# Mutations in a nanobody designed against a MerR family regulator

The only cysteine of the target, a MerR HTH family regulatory protein from Actinomycetes, lies in a largely helical site, among acidic, basic and aliphatic side chains. The binder was a 125-residue nanobody (VHH), numbered sequentially along its chain. All structures and changes in binding were predicted by computation, and none was measured in the laboratory.

Target sequence: MKRSLLTAEEQTVRAALTTVEDVERVVLGMTQRDAKTRESRDLLCSVIDRTLKATPPVRPAVAARVLGLTEKTVRHWAKEGVLTLKQATPDSPKRLDPERLHEVLHLVRDLRAAGQTRGLLDEVWRRLNDQALLDREDLQESLAQMRRGEGAVLVARDDA

Starting nanobody sequence: QVQLVESGGGVVQTGDSLMLSCTVSGHIFSLASVGWFRQTPRKQREFVAAIKLKFGNTIYGNSVKGRFTVSRDNAKNMVYLRMNSLKPEDTAVYFCAVLQGPLRPRSDPEEYDYWGQGTQVTVSS

Predicted complex (target, then binder):
């Protein structure tokens, strides 16, 4: 019973995130800067916004399946502030913000595609949080991390 | 539509600090990012810094790391760029821009949807 409910919740979250990813891909490919194109991009961005806002806060067990991590790791990442906890009422269970989950999923996928297996928490944190980047020495070498399509994440320098 | 207005530029001396402001008006989605870029007459726009408005995560260009800080005040619809230890090489027109789509801040100026008109920063020797 719990396995089938967990699987259904996982599929619901994945469907929402896949929808967002598909629309993001279209938006990123729209390079014309005329007014019609900007209106279309705004409309597609509103779809992204509504889809994520309509997604219920995500249980840690479900987020673990989506991220390919253990539930213990997900709870640890939430404690460290990488994932954002939400609580509907003071007495309700804490769950994860789907907008942050989406952002973290992109980072995890990018890092794994680049072969990063060690220090994944620290690398995701560095890319998410200006305080961590400003306070942690010399990780300030990462123009290429922002330049999608150049094939470069400055992972070697960020590892320092 | 979205409009951006930069302010705070001026003429300063090497080693000085300066804070630029970007006022963002119009319909902004929660996952939008604001980026700062700079341009000299003979070069393409150089990425300076960006911030995700909702969660505050940032990224910085290599030439400004440790010297510049980007921040935001969502209640005032303002994004700031504090520039410390300024050098003559920082002389440029500074632009802010909004990226409404992707979750992560981006360094490619071609991905940004709306741009301000720019503010001049001149750093004397």
């Amino acid at each position: 019973m719990k396995r089938s409910l967990l699987t259904a919740e996982e599929q619901t979250v994945r469907a929402a995130l896949t929808t967002v990813e598909d629309v993001e891909r279209v938006v990123l490919g729209m390079t014309q800067r005329d007014a019609k194109t900007r209106e279309s991009r705004d409309l597609l961005c509103s779809v992204i916004d509504r889809t994520l806002k309509a997604t219920p806060p995500v249980r840690p067990a479900v987020a673990a399946r989506v991220l390919g991590l253990t539930e213990k790791t997900v709870r640890h990442w939430a404690k460290e502030g990488v994932l954002t906890l939400k609580q509907a009422t003071p007495d309700s269970p804490k769950r994860l913000d789907p907008e942050r989950l989406h952002e973290v999923l992109h980072l995890v996928r990018d890092l794994r595609a680049a072969g990063q297996t060690r220090g994944l928490l620290d690398e995701v944190w560095r890319r998410l949080n200006d305080q961590a980047l400003l306070d942690r020495e010399d990780l300030q070498e990462s123009l290429a991390q922002m330049r999608r399509g150049e094939g470069a994440v400055l992972v070697a320098r960020d590892d320092a | 539509q979205v409009q951006l207005v930069e302010s705070g530029g001026g003429v300063v001396q090497t080693g000085d600090s300066l804070m630029l402001s970007c006022t963002v008006s119009g319909h902004i989605f929660s996952l939008a990012s604001v980026g700062w870029f700079r341009q000299t007459p003979r070069k393409q726009r150089e990425f300076v810094a960006a911030i995700k408005l909702k969660f505050g995560n940032t990224i910085y260009g290599n030439s400004v790391k440790g010297r510049f800080t980007v921040s935001r005040d969502n209640a005032k619809n303002m994004v700031y760029l504090r520039m410390n230890s300024l050098k003559p090489e920082d002389t440029a027109v500074y632009f802010c821009a909004v990226l409404q789509g992707p979750l992560r801040p981006r360094s490619d100026p071609e991905e940004y949807d709306y741009w301000g008109q720019g503010t001049q920063v001149t750093v004397s020797s």

Every mutation was made in the nanobody, and each design was compared with the parent sequence, the best one at that point.

## 1. K52N + Y114Q

In the starting nanobody, K52 of CDR2 grazed target E103, while Y114 of CDR3 lay against target R38 and hydrogen-bonded to D42. Predicted affinity decreased sharply, and the pair was discarded. No reliable binding mode emerged. The loss of a positive charge or of an aromatic ring could have been responsible, but the effects could not be separated.

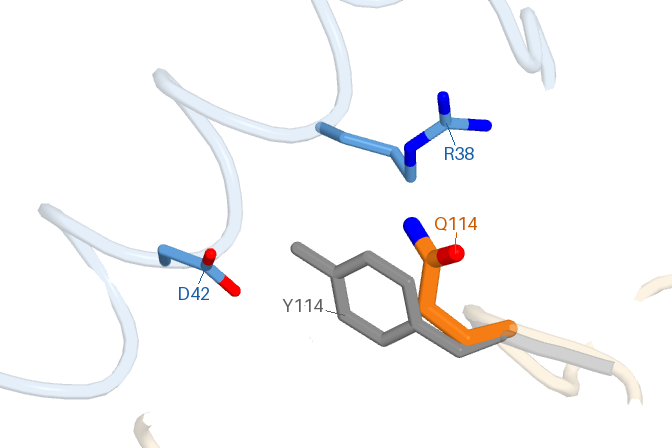
Y114Q beside target R38 and D42, overlaid on the earlier pose, with the old side chain gray, the new one orange and target residues blue. Here and below, any dashes link polar atoms that lie close in one sampled model; some don't hold up in repeat predictions, and the text doesn't count them.

## 2. S30R

The CDR1 residue S30 formed hydrogen bonds with target D49 and E99. Arginine was expected to reduce affinity greatly and was not kept. The complex could not be modelled with confidence. Although a positive charge would seem to suit these carboxylates, the space that held a serine may have been too small for arginine.

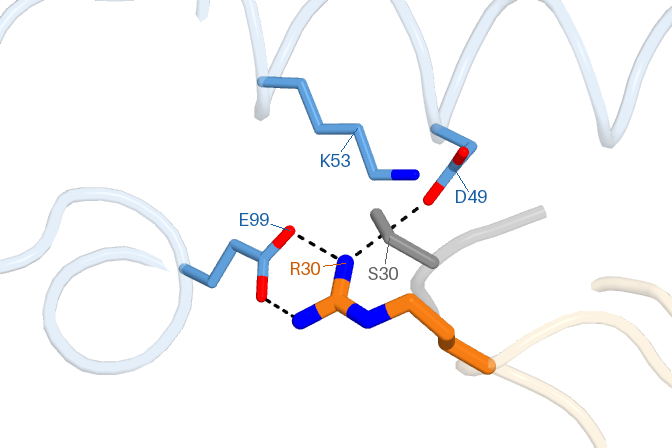
S30R with target D49, K53 and E99.

## 3. R104P

R104, in CDR3, rested on target L107 and formed a salt bridge with target D110. The substitution was predicted to impair binding, leaving the parent sequence in place. Proline made no consistent contact, and the nanobody shifted. Losing the long, charged side chain probably contributed, and proline may also have constrained the loop.

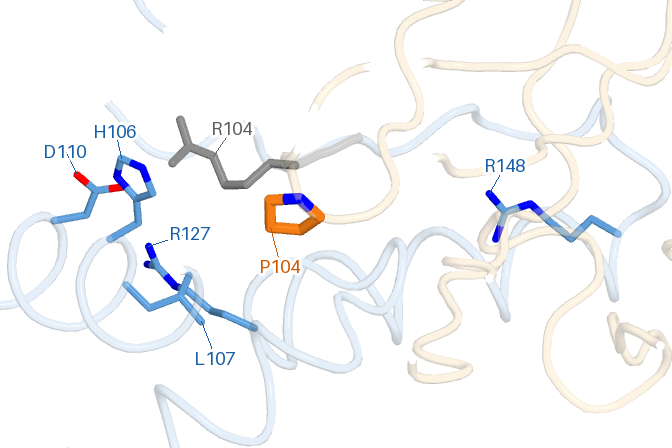
R104P with target H106, L107, D110, R127 and R148.

## 4. R104M + D113E

This design replaced the same arginine together with CDR3 residue D113, the salt-bridge partner of target R41. Predicted affinity decreased, and neither mutation was retained. The model gave no dependable pose. Methionine cannot form a salt bridge, and glutamate holds its charge farther out than aspartate, so either might have disturbed an ion pair.

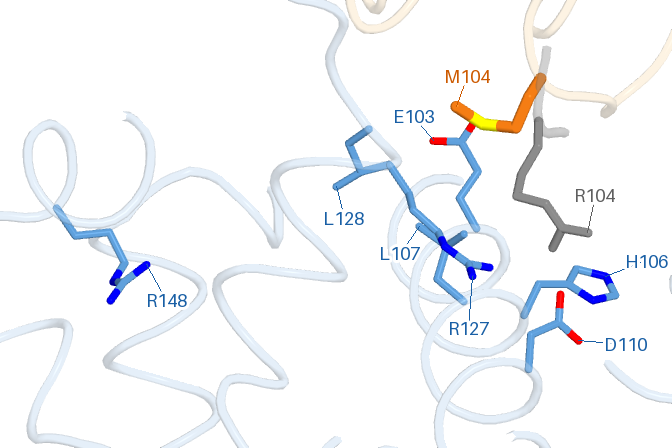
R104M with nearby target residues, including L107 and D110.

## 5. T58N

T58 of CDR2 sat against target D130. With asparagine, predicted affinity was essentially unchanged, and the parent sequence was kept. The pose shifted, and the new side chain only brushed target Q131. The threonine contact therefore appeared to contribute little.

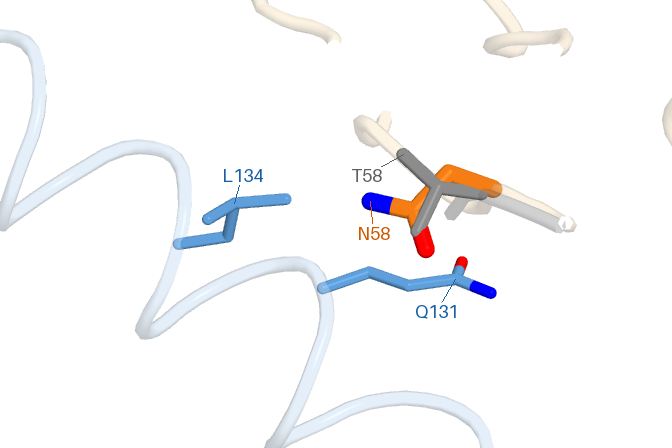
T58N near target Q131 and L134, with the old binder overlaid on the new pose.

## 6. S107Y

Nanobody S107, in CDR3, had no persistent partner on the target. Tyrosine was predicted to improve binding, and this design became the parent sequence. The nanobody adopted a different pose, in which the ring packed against target L133. A large aromatic side chain plausibly covered hydrophobic surface beyond the reach of serine, although the rearrangement may also have contributed.

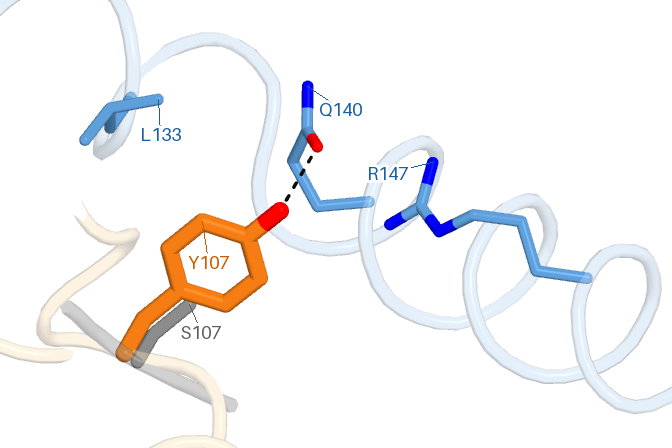
S107Y with target L133, Q140 and R147, with the old binder overlaid on the new pose.

## 7. S30N

In the new parent sequence, S30 hydrogen-bonded to target D49 and K53, with its backbone also engaging D49. Asparagine was expected to reduce affinity and was set aside. It bonded to target E99 instead, and the pose moved, separating nanobody N57, R106 and Y107 from target N129, D130 and L133, respectively. Even a modestly larger polar residue seemed unable to reproduce the geometry of serine.

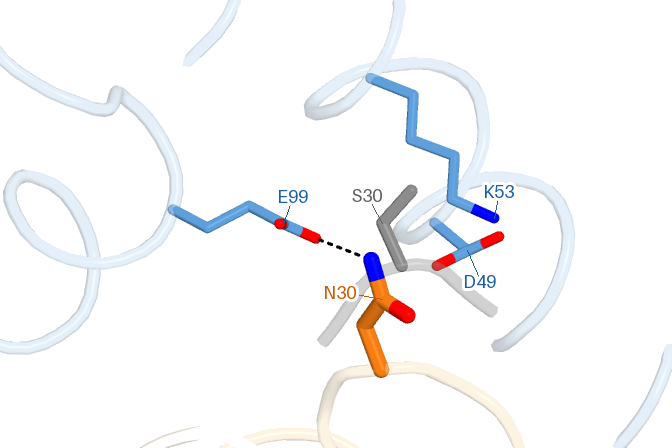
S30N with target D49, K53 and E99.

## 8. K54T

K54 of CDR2 formed salt bridges with target D97 and E99 and also packed against E99. A large decrease in predicted affinity followed, so lysine stayed. Threonine scarcely reached E99, and in the shifted pose nanobody N57 lost target N129 while R104 left target L28. A short, neutral side chain was probably a poor match for this acidic patch.

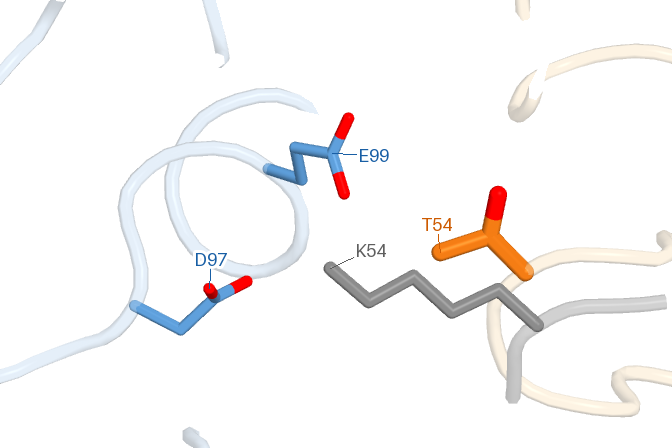
K54T with target D97 and E99.

## 9. Y107Q

This mutation replaced the CDR3 tyrosine that lay on target L133. It was predicted to impair binding, and tyrosine was retained. Glutamine found no stable partner. As the pose shifted, nanobody N57 exchanged target N129 for E103 and R104 regained target D110, but F29 and F55 lost packing on target D42 and D97, respectively. The result supported a role for the aromatic ring, which a flexible amide apparently could not fill.

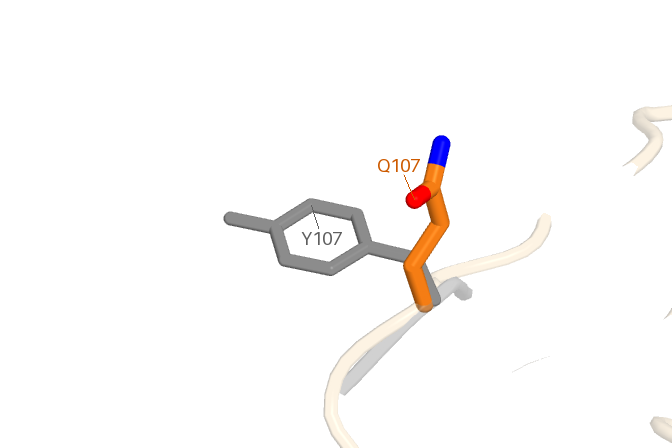
Y107Q, with the old binder overlaid on the new pose and no target residue near enough to be drawn.

## 10. E110V

Nanobody E110, in CDR3, made no lasting target contact in the parent sequence. Predicted affinity decreased with valine, which was not carried forward. Its backbone hydrogen-bonded to target R33, but the pose shifted and nanobody N57, I59 and R106 lost their respective contacts with target N129, L134 and D130. The local contacts did not explain this movement, though a change in loop conformation or charge was possible.

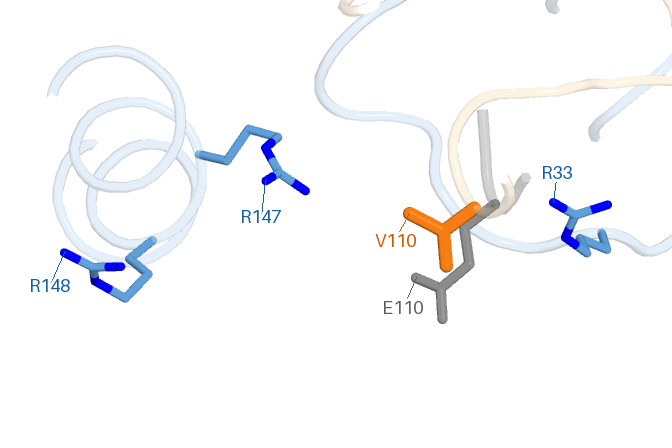
E110V with target R33, R147 and R148.

## 11. L31I + Y114R

L31 of CDR1 lightly touched target L52, E99, H102 and E103, while Y114 packed on target R38 and D42 and hydrogen-bonded to the latter. Together, the mutations were expected to reduce affinity, and the parent sequence stood. Isoleucine packed against target I48 and E99, and arginine formed a salt bridge with D42, but nanobody F29 lost its contact with D42. The arginine also lay against target R38, where charge repulsion may have offset the gains. Neither mutation was tested alone.

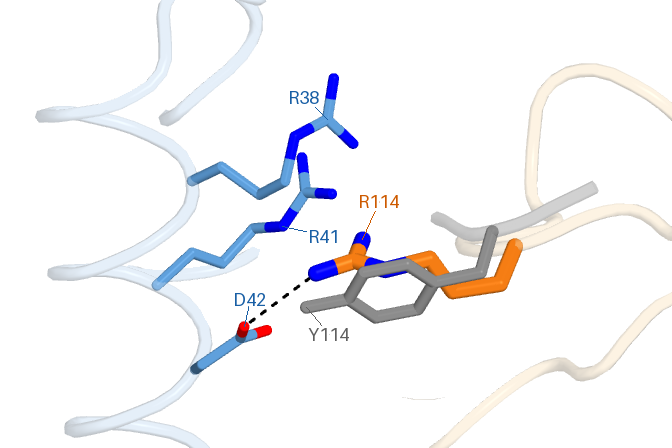
Y114R with target R38, R41 and D42.

## 12. K54R + R106S

Both original residues formed salt bridges, K54 of CDR2 with target D97 and E99, and R106 of CDR3 with target D130. The combination was predicted to impair binding severely and was dropped. No pose could be assigned with confidence. Serine removed the charge facing D130, while arginine preserved the charge at position 54 but altered its shape, and either could have mattered.

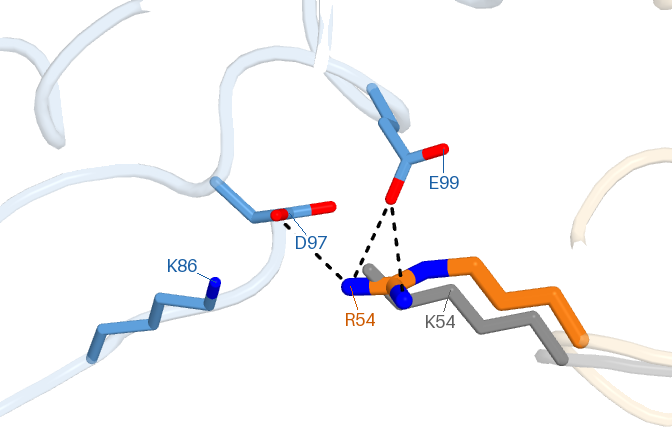
K54R with target K86, D97 and E99.

## 13. F29T + Y107W

F29 of CDR1 spread across target D42, C45, S46 and D49, and Y107 of CDR3 contacted target L133. Predicted affinity increased, making this design the parent sequence. Threonine kept the contacts with C45 and D49, while tryptophan packed on target M146. In the shifted pose, nanobody L31 settled on target E99 and L103 on target E103, although K52 approached the like-charged target R100. A smaller residue on the polar helix face or a larger ring in CDR3 might have helped, but neither could be credited individually.

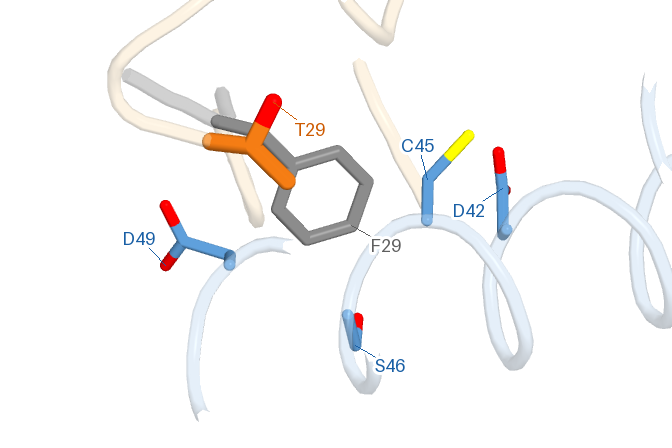
F29T with target D42, C45, S46 and D49.

## 14. S30K

S30 had preserved its hydrogen bonds with target D49 and K53. Lysine was expected to reduce affinity markedly and was rejected. It held no steady contact, and the nanobody moved: Q100 gained a hydrogen bond to target D42, but K52 lost one to the backbone of target L128, and F55 left target T84. Excess length again offered an explanation, perhaps compounded by repulsion from target K53.

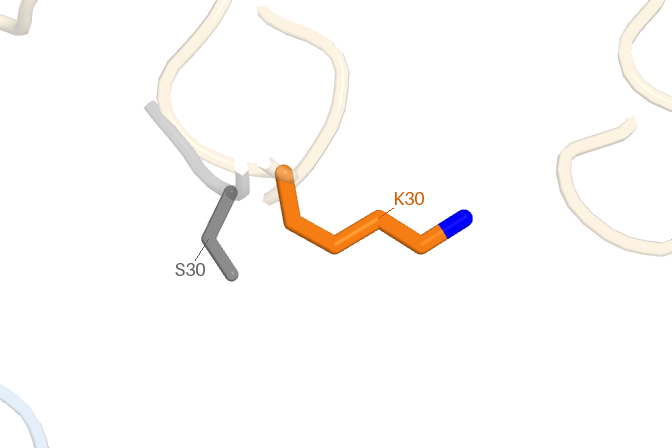
S30K, with the old binder overlaid on the new pose and no target residue within drawing range.

## 15. Y114S

The CDR3 tyrosine still lay across target R38 and D42, hydrogen-bonding to D42. Serine lowered predicted affinity, so the parent sequence was unchanged. The new residue no longer engaged the target consistently. With the shift in pose, nanobody D113 also came off R38, although I59 gained contact with target N129. A hydroxyl alone seemed insufficient without the ring to provide reach and packing surface.

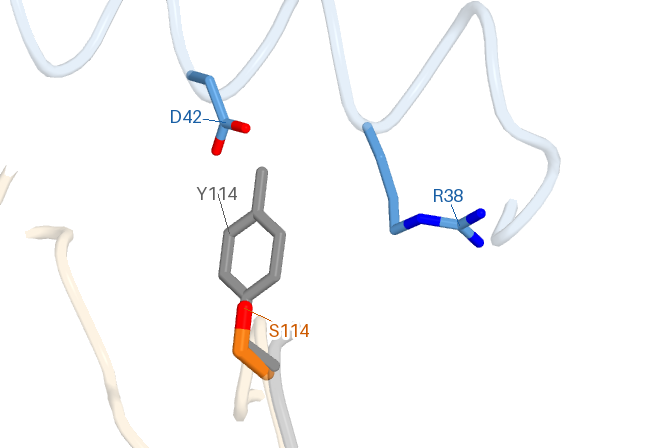
Y114S with target R38 and D42.

## 16. L31T

In this parent sequence, L31 of CDR1 packed against target E99. The mutation had no appreciable effect on predicted affinity and was not adopted. Threonine skimmed target D49, L52 and E99. The pose adjusted so that nanobody L103 gained target H102, while T29 lost target C45 and K52 lost its bond to target L128. The leucine contact thus appeared dispensable.

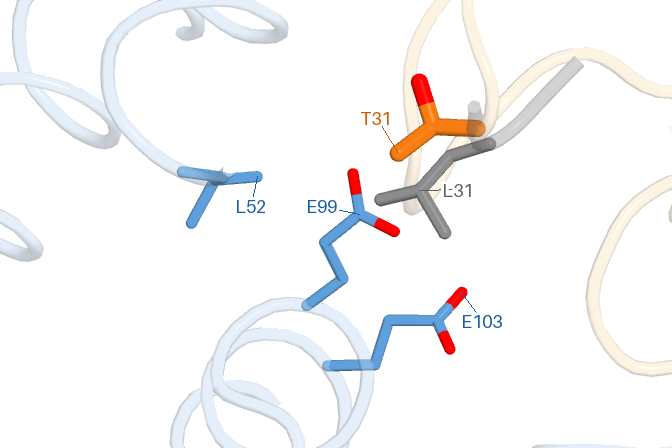
L31T with target L52, E99 and E103.

## 17. S30W

Here tryptophan replaced the CDR1 serine bonded to target D49 and K53. Predicted affinity decreased steeply, and serine was retained. Tryptophan kept the backbone bond to D49 and packed on target L52, E99 and H102, but the other hydrogen bonds of serine disappeared. The nanobody shifted, with L31 leaving target E99 and K52 leaving target L128. Added packing apparently could not compensate for bulk at a position where every larger residue tried had fared worse.

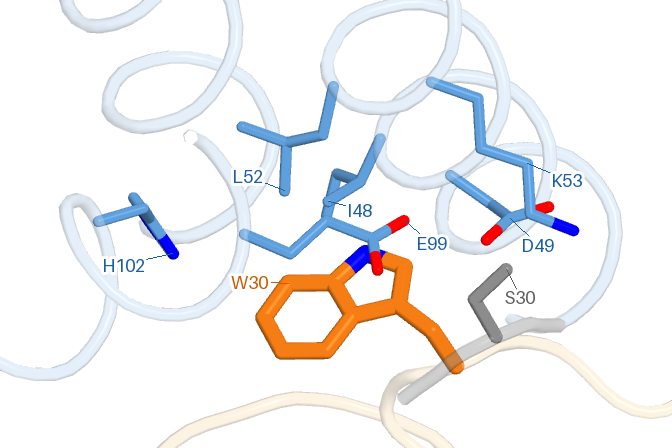
S30W with target I48, D49, L52, K53, E99 and H102.

## 18. G101M

G101 of CDR3 made only glancing contact with target C45. Methionine was expected to enhance affinity and was carried forward. Its side chain packed against target E24, V27, L28 and I48, probably filling a largely hydrophobic space that glycine had left empty. In the shifted pose, nanobody L31 gained target E103, L103 gained target L107, and D113 exchanged a salt bridge with target R33 for a backbone bond to R38. Nanobody R104 also moved away from target R33 and R41, which may have relieved repulsion.

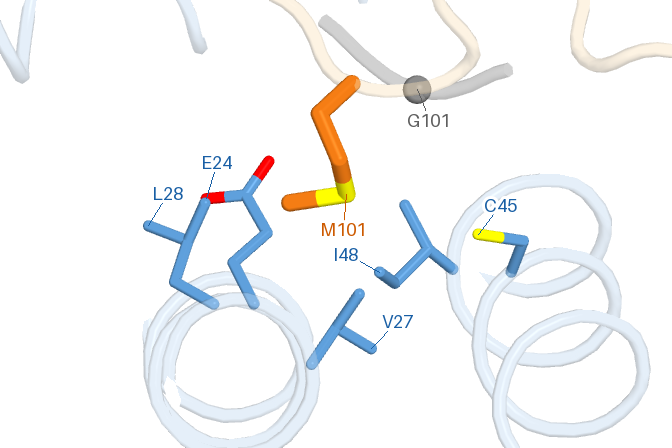
G101M with target E24, V27, L28, C45 and I48.

## Final design and preferences of the target

The best sequence was design 18, which differed from the start by F29T + G101M + S107W. Its interface was modelled with confidence, and its predicted affinity was much higher than that of the starting nanobody.

Final nanobody sequence: QVQLVESGGGVVQTGDSLMLSCTVSGHITSLASVGWFRQTPRKQREFVAAIKLKFGNTIYGNSVKGRFTVSRDNAKNMVYLRMNSLKPEDTAVYFCAVLQMPLRPRWDPEEYDYWGQGTQVTVSS

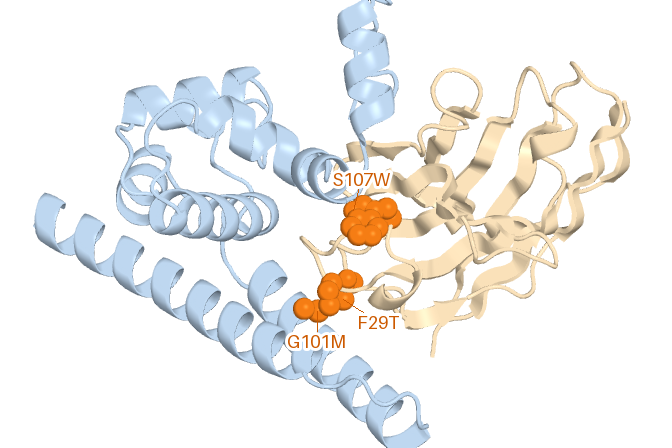
The final complex, with the target pale blue, the binder pale orange and side chains that differ from the start as orange spheres.

The predictions favored hydrophobic bulk at selected CDR3 positions: methionine at 101, against target V27, L28 and I48, and an aromatic residue at 107, where tryptophan finally lay on target L134 and E137. They also favored a small serine at nanobody position 30 for target D49 and K53, lysine at 54 for target D97 and E99, and tyrosine at 114 for target R38 and D42. Nanobody K52, R106 and D113 formed further salt bridges with target E103, D130 and R41, respectively, but were only mutated in pairs, so their individual importance remained uncertain. Nanobody positions 31 and 58 tolerated threonine and asparagine, respectively.

Above all, the predictions argued against enlarging nanobody S30 or removing the charge of K54. They also disfavored giving up the rings at 107 and 114, and placing proline at 104 or valine at 110. New local contacts were no guarantee of higher predicted affinity, particularly when a shift in pose cost contacts elsewhere.